Student: How does a binder grip a site where exposed strand backbone and hydrophobic side chains lie among charged groups? The target is DNA-directed RNA polymerase subunit Rpo3 from Pyrobaculum islandicum, and the binder is a nanobody.

Target sequence: MPKATIVEKTPLFLKAVIEGAYPSLVNSIRRVIISELPVMAIDYVVIVSNTSVMYDEMLAHRLGLVPLTTPLQALPPIEDCETGLVDPSECTVRLMLQINAESDKIVYSGDLVSERPDVVPVYKDIPIVKLVKGQSIILEAYAKLGRAKEHAKWQAALASYYYYPRIKVLDEKCKEECKDICKELTNPFECTFNKAWTCRDICGDRLIVEWDRYKYVFWVESFGNYDVETALREAFRILKKKFSDFITTLTQKAGSLVETKV

Starting nanobody: QVQLVETGGGLVQPGGSLRLSCTASGFTFSDYAMNWVRQAPGKGLEWLSRISGSGGSTYYADSVKGRFTISRDNAKNTLYLQMNSLQPDDTAVYFCARTTTERTWKTGIKIYYFDYWGQGTQVTVSS

Tutor: It has to cover the greasy surface while finding partners for the polar groups it buries. All the structures and outcomes we discuss are computed predictions, untested by experiment.

Student: Tighter or looser binding after Y59M, T107Q and I109H in the nanobody?

Tutor: Looser, by prediction, so the starting design remains the incumbent. In CDR3, I109 nestles among target D43, Y44, V45, A60, G64 and K153, whereas histidine reaches only A60 and H61. Binder Q107 gains a backbone hydrogen bond to target H151, and M59 in CDR2 adds packing against target E140. Losing the aliphatic fit at 109 is a plausible cause, though the substitutions come together.

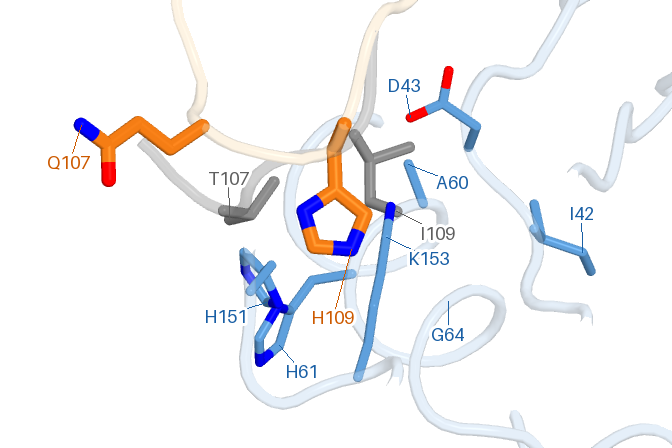
I109H and T107Q near target D43, A60, H61 and H151, with old side chains gray, new ones orange and target residues blue. In every panel, a dashed line is a polar contact in that particular model; a bond that most other predictions lack is treated as absent in the text.

Student: How does W105Y alter the way the binder recognises the target?

Tutor: Modelled recognition is essentially unchanged, and the incumbent stays. The CDR3 tryptophan rests against target E57, while tyrosine finds no lasting partner. That contact may be worth little, or small gains elsewhere may offset its loss.

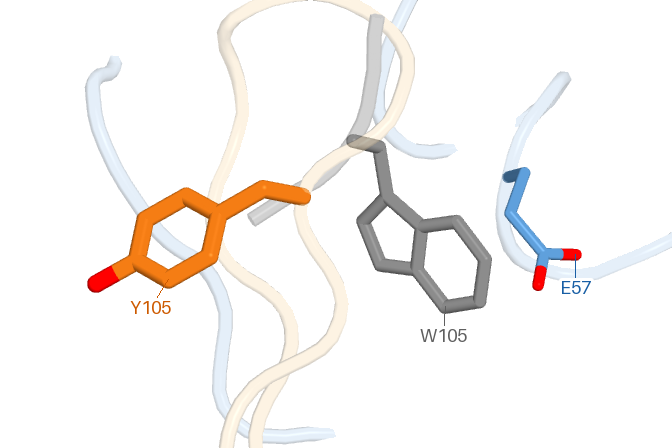
W105Y beside target E57.

Student: Is the CDR3 combination E102R, R103E, T104W and W105D likely to harm binding?

Tutor: No, it is predicted to help, and this variant becomes the incumbent. None of the new side chains touches the target steadily. In the binder's framework, L45 gains a backbone hydrogen bond to target N100, and W117 meets target V48. The benefit may be indirect, and no single substitution can take the credit.

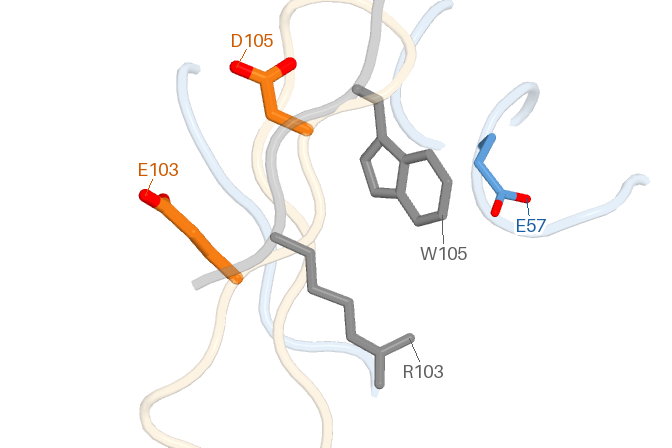
W105D and R103E, with target E57.

Student: I only have budget for variants that improve binding. Does T101Y with D105S qualify?

Tutor: It doesn't; predicted binding goes down. Neither CDR3 position holds the target before or after. Binder R102 gains salt bridges to target D56 and E57, but the framework loses backbone hydrogen bonds to target Q98 and N100 and a salt bridge to target E102. That looks like a poor trade.

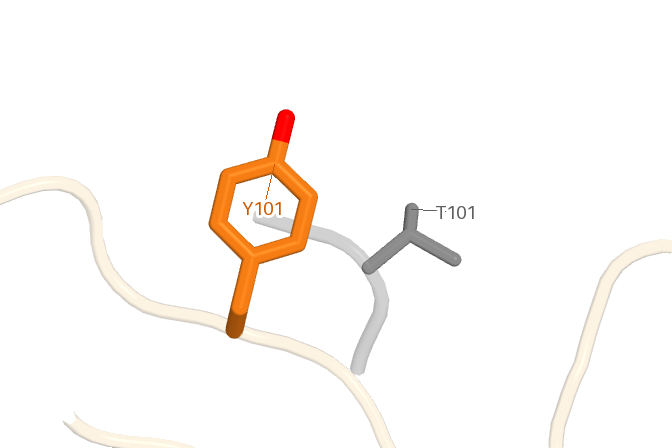
T101Y, with the old binder laid onto the new pose and no target residue close enough to draw.

Student: Does Y59D with D105S make binding tighter or looser?

Tutor: Looser in the model. Binder Y59 lies against target R94. Aspartate keeps that contact and adds a salt bridge, but also sits near the negative charge of target E115. Repulsion may outweigh the new pairing, although binder S105, which only grazes target E57, could share the blame.

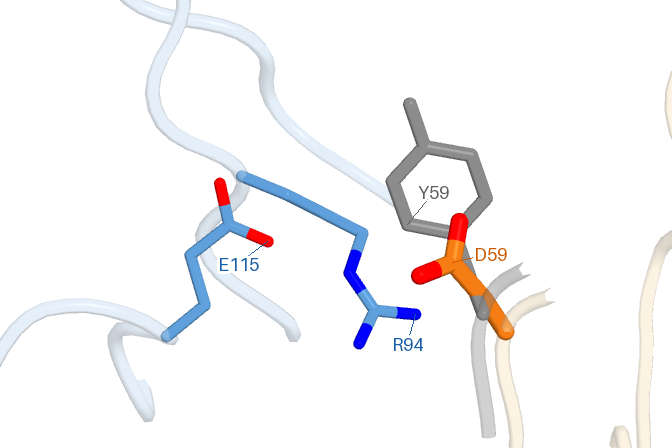
Y59D with target R94 and E115.

Student: What do D105S and K106P do to recognition?

Tutor: Predicted recognition worsens. Proline touches target E57 as the lysine does, but binder G108 loses its backbone hydrogen bond to target K153, and binder W117 leaves target V48. Proline restricts the backbone, so it may reshape CDR3 unfavorably, but its effect cannot be separated from the serine's.

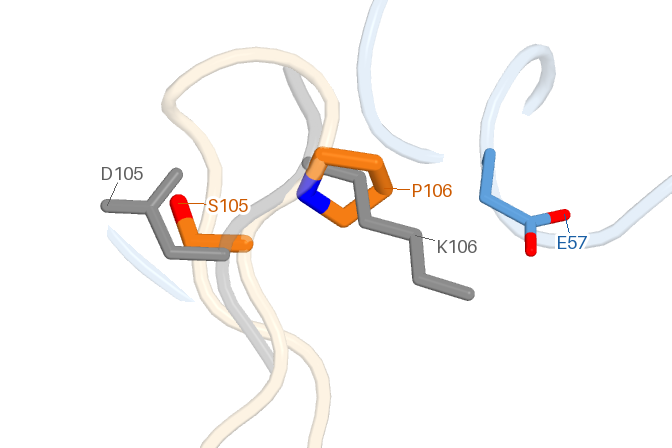
K106P and D105S near target E57.

Student: Are R50T, T99R and F114Y together likely to be harmful?

Tutor: No, they are predicted to be neutral, so the incumbent stands. In CDR3, Y114 adds a hydrogen bond to target E140, and R99 settles against target V46. In CDR2, R50 gives up a salt bridge to target E140 and its contacts with Y142, leaving threonine with a hydrogen bond to E140. Gains and losses may cancel.

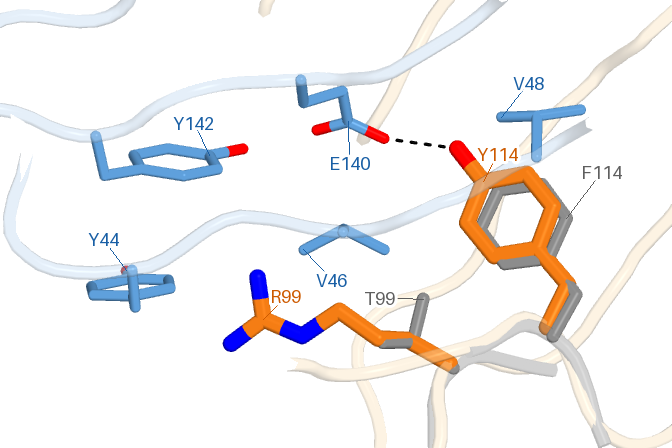
F114Y and T99R among target Y44, V46, V48, E140 and Y142.

Student: Does F114Y alone earn a place in my budget?

Tutor: It does; computed binding goes up, making this the incumbent. The ring still covers target V46 and V48, while the added hydroxyl bonds to target E140, which loses its hydrogen bond with binder W47. Tyrosine seems suited to this border between nonpolar and charged surface. The result also suggests that R50T and T99R together offset its benefit in the previous variant.

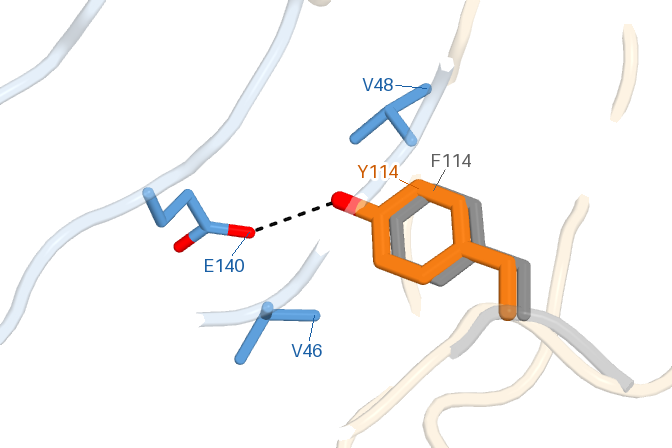
F114Y with target V46, V48 and E140.

Student: On this background, tighter or looser after D105S and K106P?

Tutor: Predicted binding is looser again. Contact with target E57 passes from binder D105 to P106 and W104, and binder R50 loses its hydrogen bond to target Y142. The lost contacts differ between the two backgrounds, so they offer no common explanation.

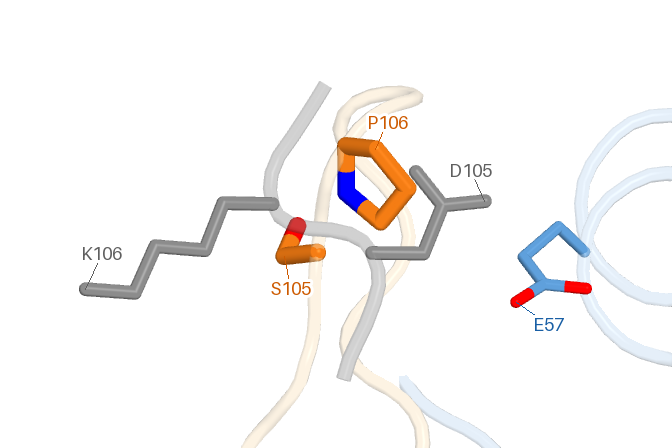
K106P and D105S near target E57, with the old binder laid onto the new pose.

Student: How does recognition respond to R50S with T99R?

Tutor: It improves in the prediction, and both substitutions join the incumbent. Serine only brushes target R94 and E140, giving up the arginine's salt bridge. Binder R99 keeps the packing against target V46 and takes over the hydrogen bond to target Y142. This variant differs from the earlier neutral triple only in having serine rather than threonine at 50, which suggests that a very small residue fits best there alongside R99 and Y114.

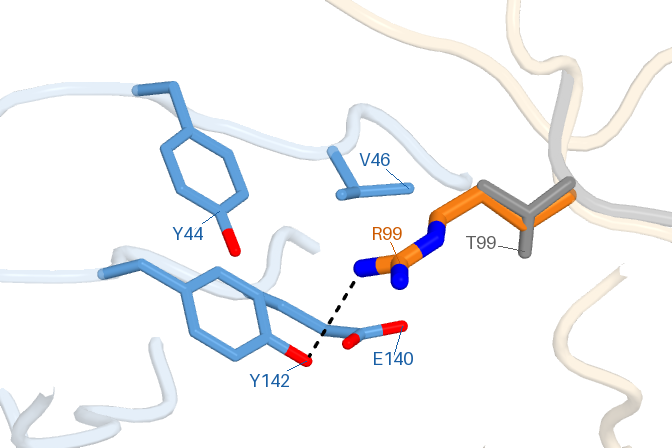
T99R with target Y44, V46, E140 and Y142.

Student: Is S50H likely to hurt binding?

Tutor: Yes, the predicted harm is large, so serine stays. Histidine makes only glancing contact with target R94, E140 and Y142, and binder Y114 loses its packing against target V48. New hydrogen bonds elsewhere do not rescue it. The rigid ring may crowd its neighbours, consistent with serine also outperforming threonine.

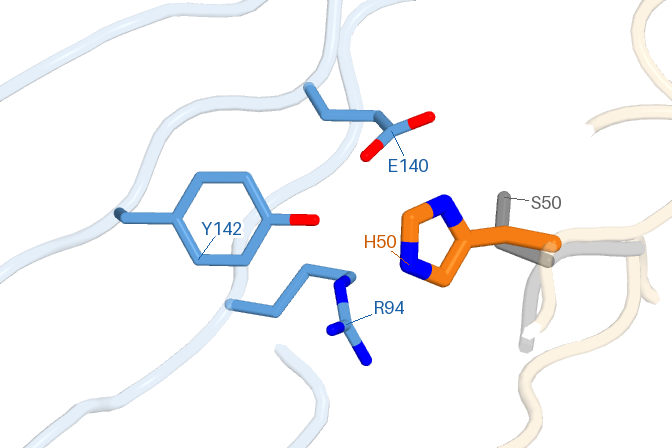
S50H near target R94, E140 and Y142.

Student: Would W104Y with Y113W qualify for my budget?

Tutor: It wouldn't; expected binding falls. At binder position 113, tryptophan keeps the contact with target I47 and the hydrogen bond to D56, but neither it nor binder I111 now packs against that aspartate. Binder Y104 gains contact with target E57. The larger ring at 113 may disturb a close fit, though either substitution could be responsible.

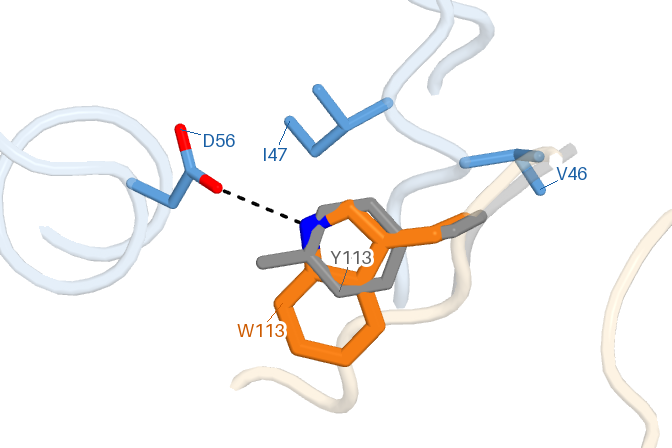
Y113W with target V46, I47 and D56.

Student: Tighter or looser with S57N, G108T and I109V?

Tutor: Neither, really, in the model, so the incumbent holds. In CDR2, N57 gains a hydrogen bond to target S89, while T108 in CDR3 engages target H61, H151 and K153. Valine keeps target Y44 and A60 but exchanges G64 and K153 for I42 and V45. Extra polar contacts may bring no net gain because those groups must first shed water.

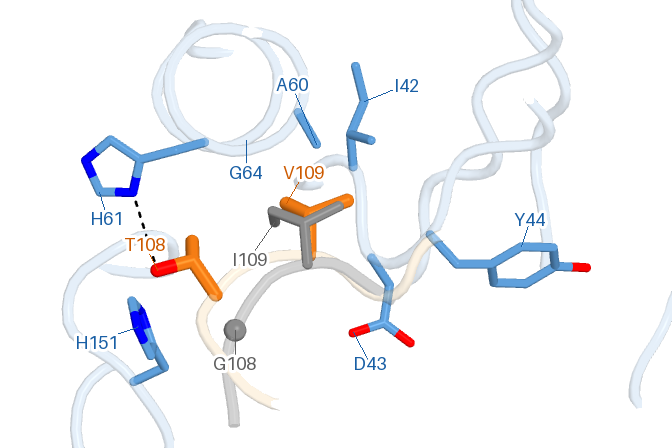
I109V and G108T among target I42, Y44, A60, H61 and H151.

Student: How does I111A alter recognition?

Tutor: Predicted recognition worsens sharply. This CDR3 isoleucine spans target V45 on a strand and D56, E57 and A60 on a helix, while alanine hardly reaches V45. Binder K110 also loses its backbone pairing with target D43, and binder I109 slips off target Y44 and K153. The isoleucine appears to brace this whole stretch of the loop.

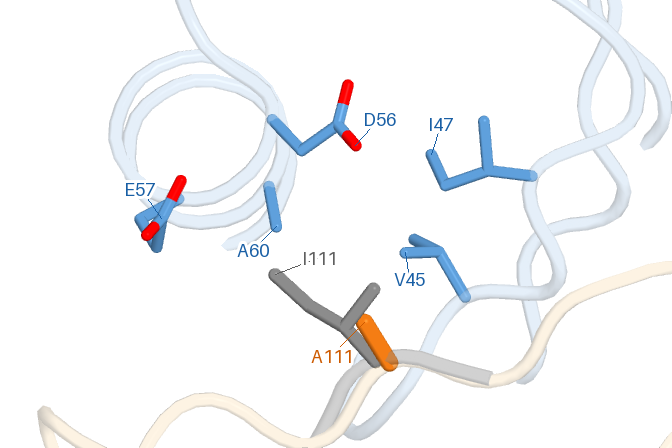
I111A with target V45, I47, D56, E57 and A60.

Student: Which design comes out best overall?

Tutor: The incumbent carrying R50S, T99R, E102R, R103E, T104W, W105D and F114Y. It is predicted to bind far better than the start, with a confidently modelled interface.

Final nanobody: QVQLVETGGGLVQPGGSLRLSCTASGFTFSDYAMNWVRQAPGKGLEWLSSISGSGGSTYYADSVKGRFTISRDNAKNTLYLQMNSLQPDDTAVYFCARRTTREWDKTGIKIYYYDYWGQGTQVTVSS

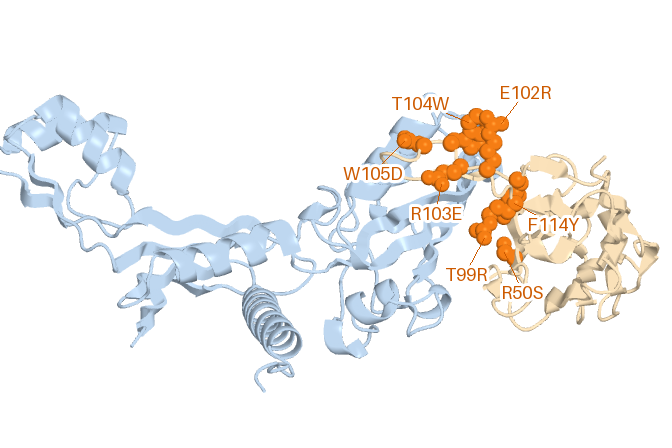
The final complex, with the target pale blue, the binder pale orange and side chains that differ from the start as orange spheres.

Student: So what does this target want from a binder?

Tutor: The predictions favor a CDR3 that pairs with the target's strand, through the backbones of binder K110 and Y112 against target D43, V45 and I47. Around that pairing, they favor a branched aliphatic residue at binder position 111 and probably 109, with tyrosine retained at 113. Tyrosine at 114 serves both the target's valines and its E140. Serine at binder 50 works with arginine at 99, while binder L45, W47, Y59 and W117 extend the interface.

The clearest things to avoid in the binder are alanine at 111 and histidine at 50. Histidine at 109, aspartate at 59, serine at 105 and proline at 106 are suspect, although each appears only in combination. An added salt bridge or hydrogen bond is no guarantee of better predicted binding; the cleanest gain adds one while preserving the residue's hydrophobic packing.